The starting design is an antibody Fv modelled against GADD45 alpha from hagfish (Myxinidae). All structures and effects here come from computation, not from experiment.

Target: MTLEEPTKVMESVGTALEKVLMAVDSEGRLTAGVYEAAKLLNVSVDGVALCLLTAEPVELEEDLALQIHFTLLQAFCAENEIAVALLTEPARLNALLPVDTDGAPRDCHCVLISVNPPDPALDTVTDFCLRSIYTDQWVPTIVLPER

Starting design: VH: QVQLQQSDAELVKPGASVKISCKASGYTFRFGVIHWAKQKPEQGLEWIGYIDINNGDTKYNEKFKGKATLTADKSSSTAYMQLNSLTSEDSAVYFCKRSNQNHWGQGTTLTVSS VL: DIQMTQSPASLSVSVGETVTITCRASENIDELLAWYQQKQGKSPQLLVYAASVLVDGVPSRFSGSGSGTQYSLKINSLQSEDFGSYYCQHADDYPLTFGGGTRLEIK

Structure prediction before any mutation:
């Protein structure tokens, strides 16, 4: 997993991703959590368009278990042509996601987004992610806008 | 690799209908959405609509509702566009395009003449 | 429907010059804009998407920029293979309308 400074490209695609996330219906369209994501991918890989891996830079450098989980998820997604992106600012993502019914923050280290319905902003994000993986051989970083 | 192969050029009379095909080889479930566009000679491009080959979902540019009908055959991974009640204004090159990754068909030229 | 106004409609320039083509959207499209190059008799080819993301294999002399409703494609140090037609298209919401096009010709 590469830890790089944001570029203009990462920020431009971040606007598209924010649009996707604001439109996502949490019921059945978004799956959050490393375990929950693994379960869905095991039984319904075709319905997944995008996998978001989210962690603070410190977690990426220091949490070995998280590193292992991210490496396995990345490999699985690459094998199945599922777009993958890294978000290094979990707070920005959490601000866009619905809170669980009990008020607890969600585990958003891994978030999956479904293919349906067709969404041109999602296509823009997935085009970026897939070209970066297959061309540059690393998971691209996307930077969500500050709000 | 996805390749989009379109059917051959057509020469038809006014009032007829035509069905243009777009076969997607190498596609997967996640990339089943095919868009269609029209380009008249020496003019710009117009988006017609899309169809998802997997489930038949469509969306049309309002300008083309009634003119174009998009269908698909999942078993052959082929999208179809039928154009009805042809006039000289329908003479154009028609392209299919995959939703992701910039894959265009080669274009199908339609000529409507009496 | 979002209208895309592209200018200029045609442009005659020499090899080595710098060209800028612009597109204006009738409403904010959040940088969801693509640029295509089309050679005569060929399918369009994507150059730029998300306003500024250059497709792999496209020469670095091409660049896209803009936000909100104003977008541009810049070609530095024009080469002979760059002549042809250019189109913008937004990817904000359906219908995915195109700009009117720019024909780039050798002076």
């Amino acid at each position: 997993m590469t830890l790089e400074e944001p570029t203009k490209v990462m920020e431009s695609v971040g606007t598209a991703l924010e649009k996707v996330l604001m439109a996502v219906d949490s019921e059945g369209r978004l799956t959050a959590g490393v375990y929950e994501a693994a379960k869905l991918l095991n039984v319904s890989v075709d319905g997944v368009a995008l996998c978001l891996l989210t962690a603070e830079p410190v977690e990426l450098e220091e949490d070995l278990a998280l590193q292992i989980h991210f490496t396995l998820l990345q490999a699985f997604c690459a094998e199945n042509e599922i777009a993958v992106a890294l978000l290094t600012e979990p707070a920005r993502l959490n601000a866009l996601l619905p809170v669980d019914t009990d008020g607890a923050p969600r585990d958003c280290h891994c978030v999956l987004i479904s293919v349906n319905p067709p969404d041109p902003a999602l296509d823009t994000v997935t085009d970026f992610c897939l070209r970066s993986i297959y061309t540059d051989q690393w998971v691209p970083t996307i930077v969500l806008p500050e709000r | 690799q996805v390749q989009l192969q379109q059917s051959d050029a057509e020469l038809v009379k006014p009032g007829a209908s035509v069905k243009i095909s777009c076969k997607a080889s190498g596609y997967t479930f996640r990339f089943g959405v095919i868009h269609w566009a029209k380009q008249k000679p020496e003019q710009g491009l117009e988006w017609i609509g899309y169809i998802d080959i997997n489930n038949g979902d469509t969306k049309y540019n309002e300008k083309f509702k009634g003119k174009a009908t998009l269908t698909a055959d999942k078993s052959s991974s082929t999208a179809y566009m039928q154009l009805n009640s042809l006039t000289s204004e329908d003479s154009a090159v028609y392209f299919c395009k995959r939703s992701n990754q910039n894959h265009w068909g080669q274009g199908t030229t339609l000529t409507v003449s009496s | 429907d979002i209208q895309m106004t592209q200018s200029p409609a045609s442009l005659s320039v020499s090899v080595g010059e710098t060209v800028t083509i612009t597109c204006r959207a009738s409403e904010n499209i959040d940088e969801l804009l693509a640029w295509y190059q089309q050679k005569q008799g060929k399918s369009p080819q994507l150059l730029v998407y998300a306003a500024s993301v250059l497709v792999d294999g496209v020469p670095s002399r091409f660049s896209g920029s803009g936000s909100g409703t104003q977008y541009s494609l810049k070609i530095n140090s024009l080469q002979s293979e760059d002549f042809g037609s250019y189109y913008c298209q937004h990817a904000d919401d359906y219908p995915l309308t195109f700009g009117g096009g720019t024909r780039l010709e050798i002076k």

Numbering is sequential along each chain. Binder residues carry VH or VL, and unprefixed residues belong to the target.

VL lies across two helical stretches of the target, V9 to K19 and P120 to T135. CDR-H3 hydrogen-bonds to D123, T126 and D127, while VH R30 reaches the backbone of V45 and N80. Each variant is made from the baseline, the best design so far.

## Variant 1

Problem: Does VL E31Y make predicted binding tighter or looser?

Solution: Tighter. In CDR-L1, the glutamate offers a hydrogen bond to S12. Tyrosine instead bonds to E11 and packs against E11, S12 and T15. VL A50 gains a backbone bond to S12, although VL S52 and VL D56 lose hydrogen bonds and VL L32 leaves A16. The ring probably helps by covering more helix and removing a negative charge near E11. This variant becomes the baseline.

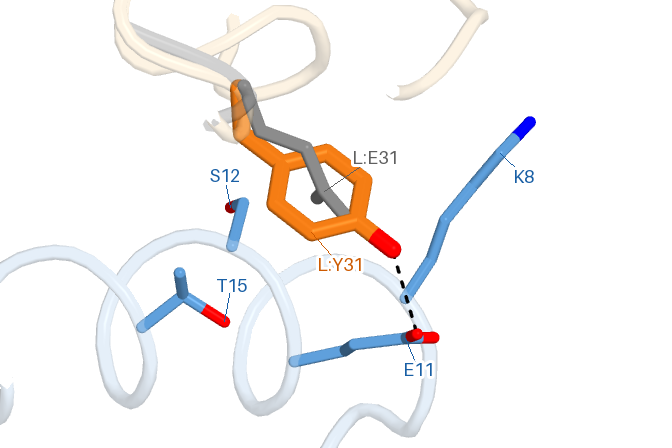
VL E31Y beside K8, E11, S12 and T15, with the old side chain gray, the new one orange and target residues blue. Dashes in these pictures mark polar contacts in a single prediction; the description keeps to bonds found in a majority of the models.

## Variant 2

Problem: Is predicted binding preserved, improved or reduced following VH N100F, VL L32V and VL Y94L?

Solution: Greatly reduced, with no reliable placement of the binder. In the baseline, VH N100 bonds to D127, VL L32 packs against K19, A121 and T124, and VL Y94 rests on P120. Phenylalanine cannot make that bond and the other replacements are smaller, but their effects cannot be separated.

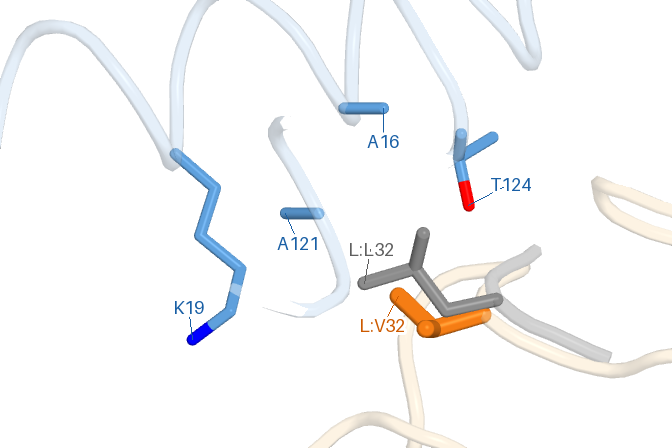
VL L32V laid onto the baseline pose, near A16, K19, A121 and T124.

## Variant 3

Problem: Are VH R30Y, VL D30E and VL Y94F expected to help or hurt?

Solution: They hurt, in the prediction. VH R30 bonds to the backbone of V45, V48 and N80 and packs on I82, whereas tyrosine finds no lasting contact. VL E30 keeps T15 and adds a salt bridge to R147, and VL F94 still covers P120. The missing arginine is the likeliest cause, though it is not isolated.

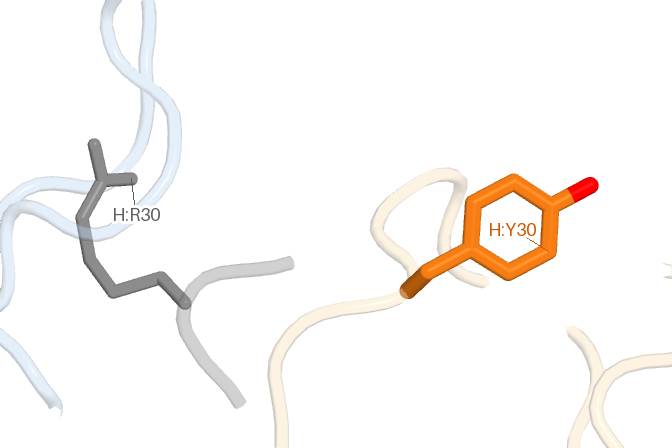
VH R30Y with the old binder laid onto the new pose, and no target residue close enough to draw.

## Variant 4

Problem: Does VL Y31G favour or disfavour predicted binding?

Solution: It strongly disfavours it. Glycine gives up the tyrosine's bond to E11 and its packing along the helix, and merely grazes S12. VH also loses contacts with V45, D46 and D127, suggesting that the ring steadies the whole pose.

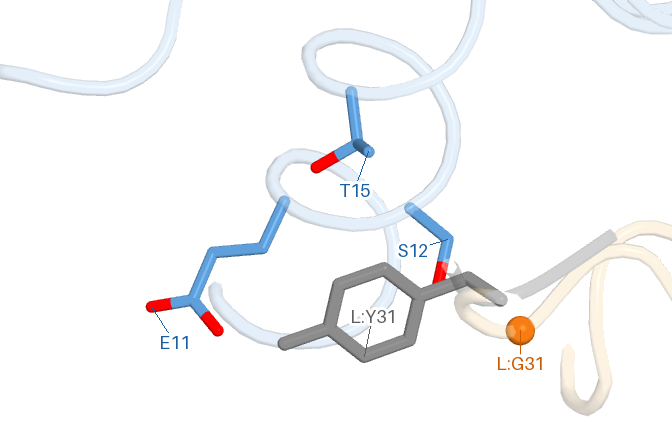
VL Y31G beside E11, S12 and T15.

## Variant 5

Problem: Would VL L32S hurt how the binder sticks?

Solution: Yes, it is predicted to hurt badly, and the pose becomes uncertain. This CDR-L1 leucine spans both helical stretches, touching K19 on one and A121 and T124 on the other. Serine is probably too short and polar to fill that space.

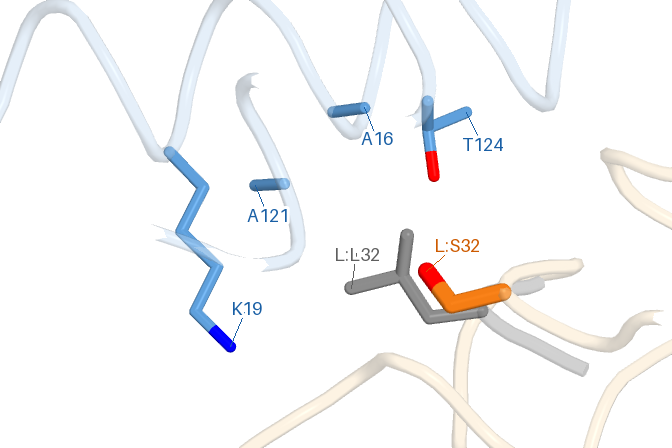
VL L32S beside A16, K19, A121 and T124.

## Variant 6

Problem: Do VH N55Q, VL Y49G and VL D93T sacrifice binding strength?

Solution: Yes, much predicted strength is sacrificed. The framework residue VL Y49 packs on D127 and F128, and glycine leaves that contact empty. VH position 55 only brushes N116 either way, and VL T93 loses a faint touch on P120. VH contacts with V45, D46 and N80 also go, despite new packing at A16 and L130. Removing the ring plausibly matters most, but it is not tested alone.

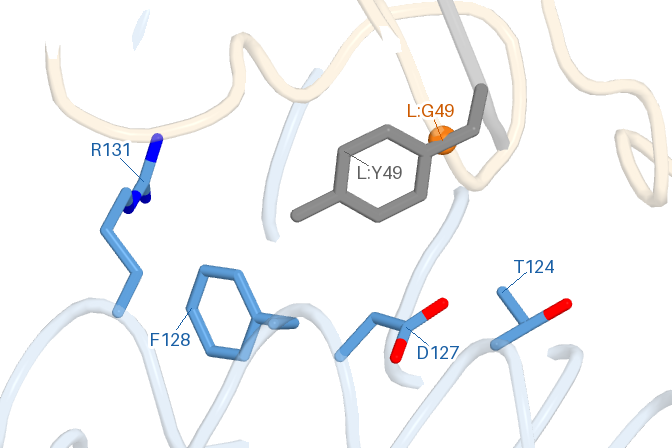
VL Y49G beside T124, D127, F128 and R131.

## Variant 7

Problem: With VH R30K, VL Y31D and VL A91S, should binding be tighter or looser?

Solution: Much looser, by prediction. VH K30 packs along D46 to V48 and on V115, but of the arginine's backbone bonds it keeps only the one to V48. VL D31 touches just S12, putting an acid back near E11. VL position 91 stays marginal. Both main losses may contribute.

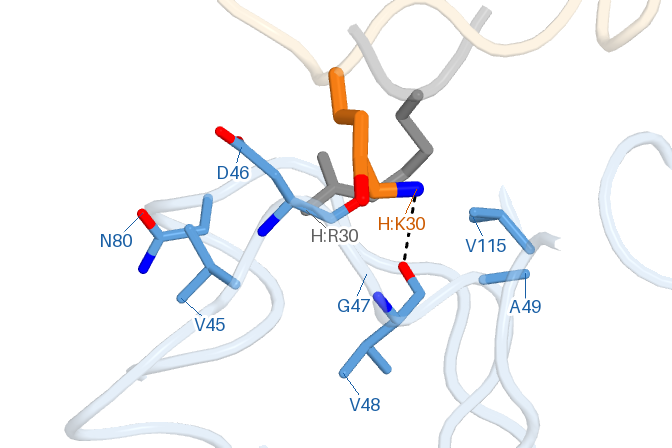
VH R30K beside V45 to A49, N80 and V115.

## Variant 8

Problem: Does VL L32G preserve, improve or reduce predicted binding?

Solution: It reduces it sharply, and no dependable pose emerges. Glycine leaves nothing to pack against K19, A121 and T124. This suggests that serine's trouble includes lost bulk as well as any cost of its hydroxyl.

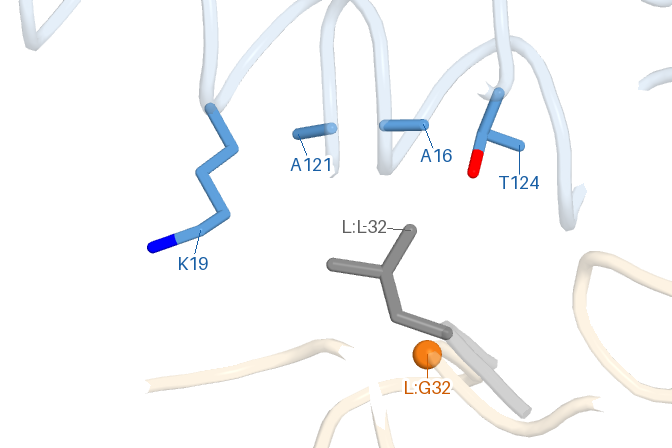
VL L32G laid onto the baseline pose, near A16, K19, A121 and T124.

## Variant 9

Problem: Does VL Y94Q help or hurt predicted binding?

Solution: It hurts greatly, leaving the binder's position unresolved. The CDR-L3 tyrosine lies against P120. Aromatic rings pack well on proline, and a flexible, polar glutamine is probably a poor substitute.

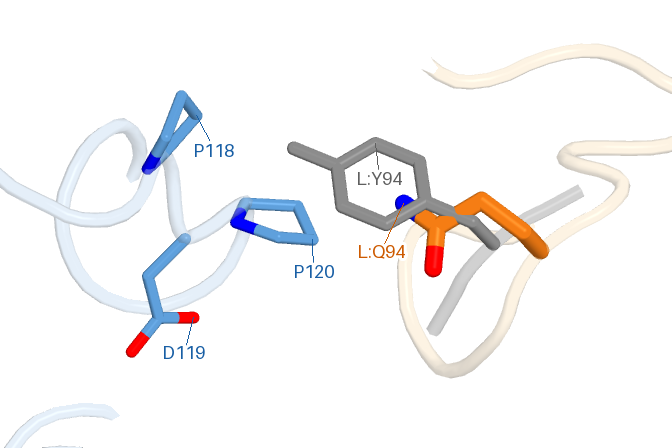
VL Y94Q laid onto the baseline pose, near P118, D119 and P120.

## Variant 10

Problem: Is VL D93Y predicted to favour or disfavour binding?

Solution: It does neither appreciably. Aspartate and tyrosine both just skim P120, so the added ring finds little to hold. Elsewhere, VH Q101 gains a backbone bond to R131 and VL D30 a salt bridge to K19, while VL Y49 leaves D127. The mutation is not kept.

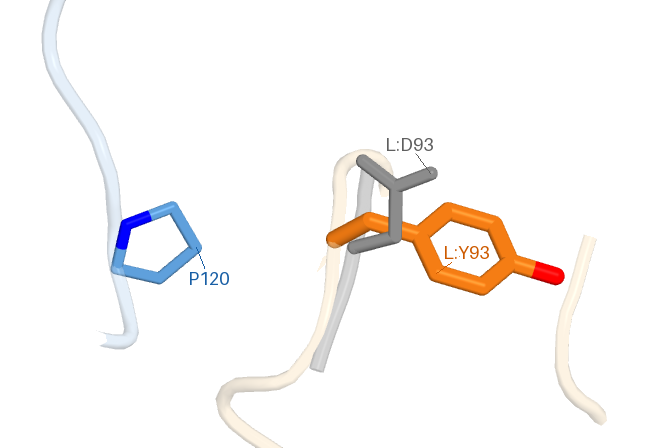
VL D93Y beside P120.

## Variant 11

Problem: Would VL L32K weaken the binder's hold?

Solution: Yes, a severe weakening is predicted, with no trustworthy pose. Lysine has length, but it would bring a positive charge beside K19, where leucine supplies nonpolar packing. Size alone appears insufficient.

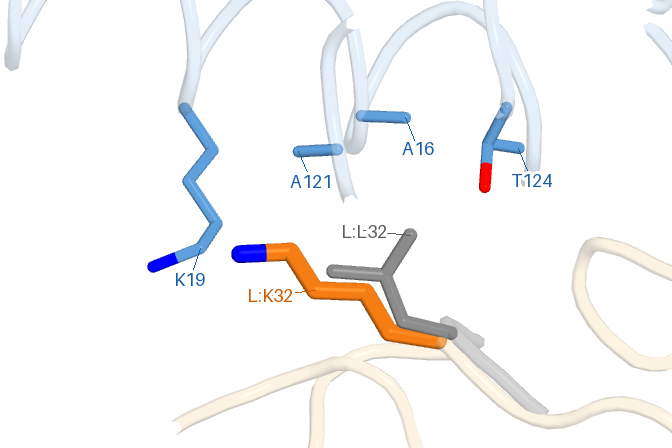
VL L32K laid onto the baseline pose, near A16, K19, A121 and T124.

## Variant 12

Problem: Do VH Y50T, VL L32Y and VL S52A cost binding strength?

Solution: Yes, the predicted cost is large, and the complex cannot be placed with confidence. Threonine removes the VH ring that covers P118, and tyrosine may crowd the space that VL L32 fills between the helices. VL S52 is only lightly in touch with K8, V9 and S12 beforehand. No single mutation can be blamed.

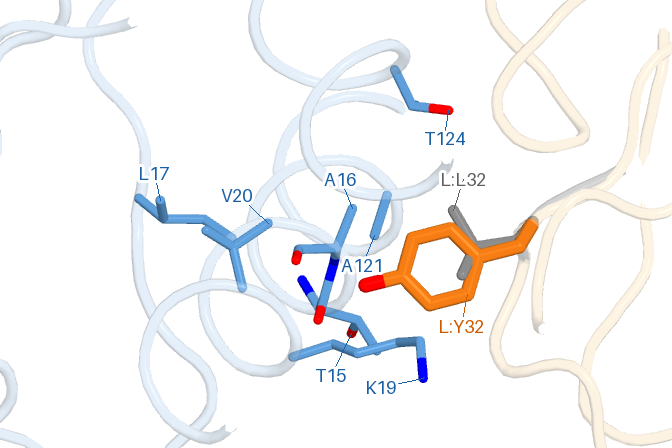
VL L32Y laid onto the baseline pose, near T15, A16, K19, V20, A121 and T124.

## Variant 13

Problem: Do VH T28S, VH N102D and VL D92Y tighten or loosen predicted binding?

Solution: They tighten it. In CDR-L3, VL Y92 trades the aspartate's salt bridge with K19 for packing on that lysine and a bond to it from the binder's backbone. A ring can suit lysine's long hydrocarbon stem. VH D102 newly brushes R131, a complementary charge, VH position 28 still only grazes E81, and VL Y49 leaves D127. Credit cannot be divided, and all three mutations enter the baseline.

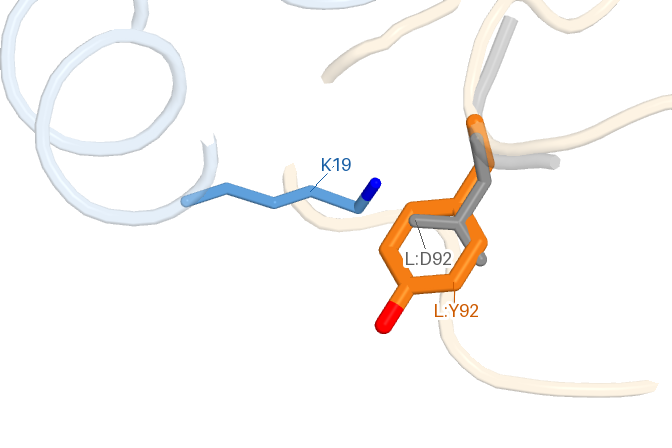
VL D92Y beside K19.

## Variant 14

Problem: Following VH Y50K, VL Y49I and VL D56T, is predicted binding preserved, improved or reduced?

Solution: Heavily reduced, and no convincing pose remains. Two rings go at once, VH Y50 from P118 and VL Y49 from F128 and R131, along with VL D56, which rests on T135. The replacements may cover these patches poorly, but which loss dominates is unknown.

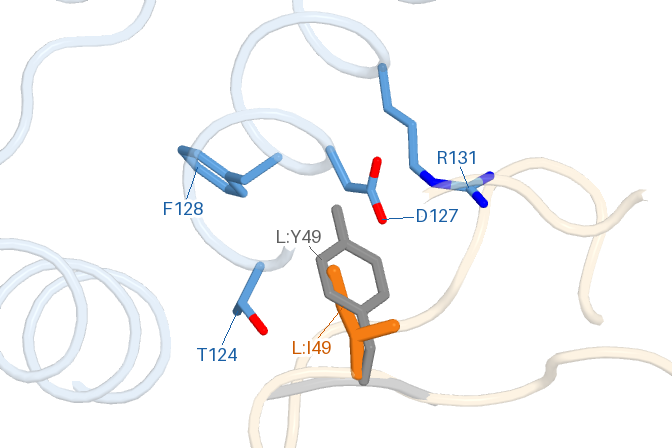
VL Y49I laid onto the baseline pose, near T124, D127, F128 and R131.

## Variant 15

Problem: Should VH N100R, VL Y49W and VL D56Y help or hurt?

Solution: They are predicted to hurt considerably. VH R100 keeps a bond to T126 and packs on D123, but loses the asparagine's bond to D127. VL W49 adds T124 and D127 to its contacts, while VL Y56 comes away from T135. Neighbouring residues lose packing on G47, F128 and L130, so the larger side chains may displace the binder.

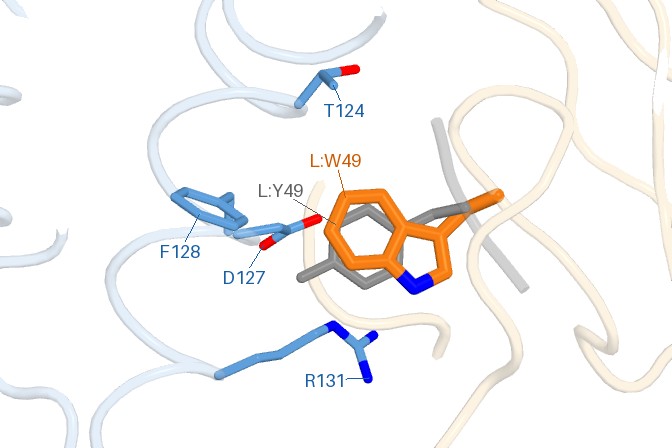
VL Y49W beside T124, D127, F128 and R131.

## What the predictions favour

The best design is variant 13, carrying VH T28S, VH N102D, VL E31Y and VL D92Y. Its modelled interface is confident, and its predicted binding is far better than the starting design's.

Final design: VH: QVQLQQSDAELVKPGASVKISCKASGYSFRFGVIHWAKQKPEQGLEWIGYIDINNGDTKYNEKFKGKATLTADKSSSTAYMQLNSLTSEDSAVYFCKRSNQDHWGQGTTLTVSS VL: DIQMTQSPASLSVSVGETVTITCRASENIDYLLAWYQQKQGKSPQLLVYAASVLVDGVPSRFSGSGSGTQYSLKINSLQSEDFGSYYCQHAYDYPLTFGGGTRLEIK

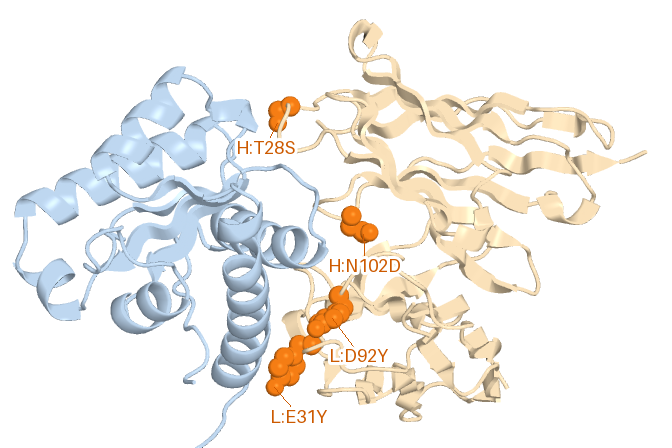
The final complex, with the target pale blue, the binder pale orange and side chains that differ from the start as orange spheres.

The clearest preferences come from single mutations. The predictions favour tyrosine at VL 31 along E11, S12 and T15, leucine at VL 32 between the helices, and a ring at VL 94 against P120. VL 93 accepts tyrosine without benefit.

Combined mutations give weaker support for arginine at VH 30 to bond with target backbone, asparagine at VH 100 for T126 and D127, and tyrosines at VH 50, VL 49 and VL 92 over P118, F128 and K19, respectively.

The predictions argue against glycine or an acid at VL 31, a smaller or charged residue at VL 32, and glutamine at VL 94. Added bulk looks useful where it finds target surface to cover without disturbing the existing contacts.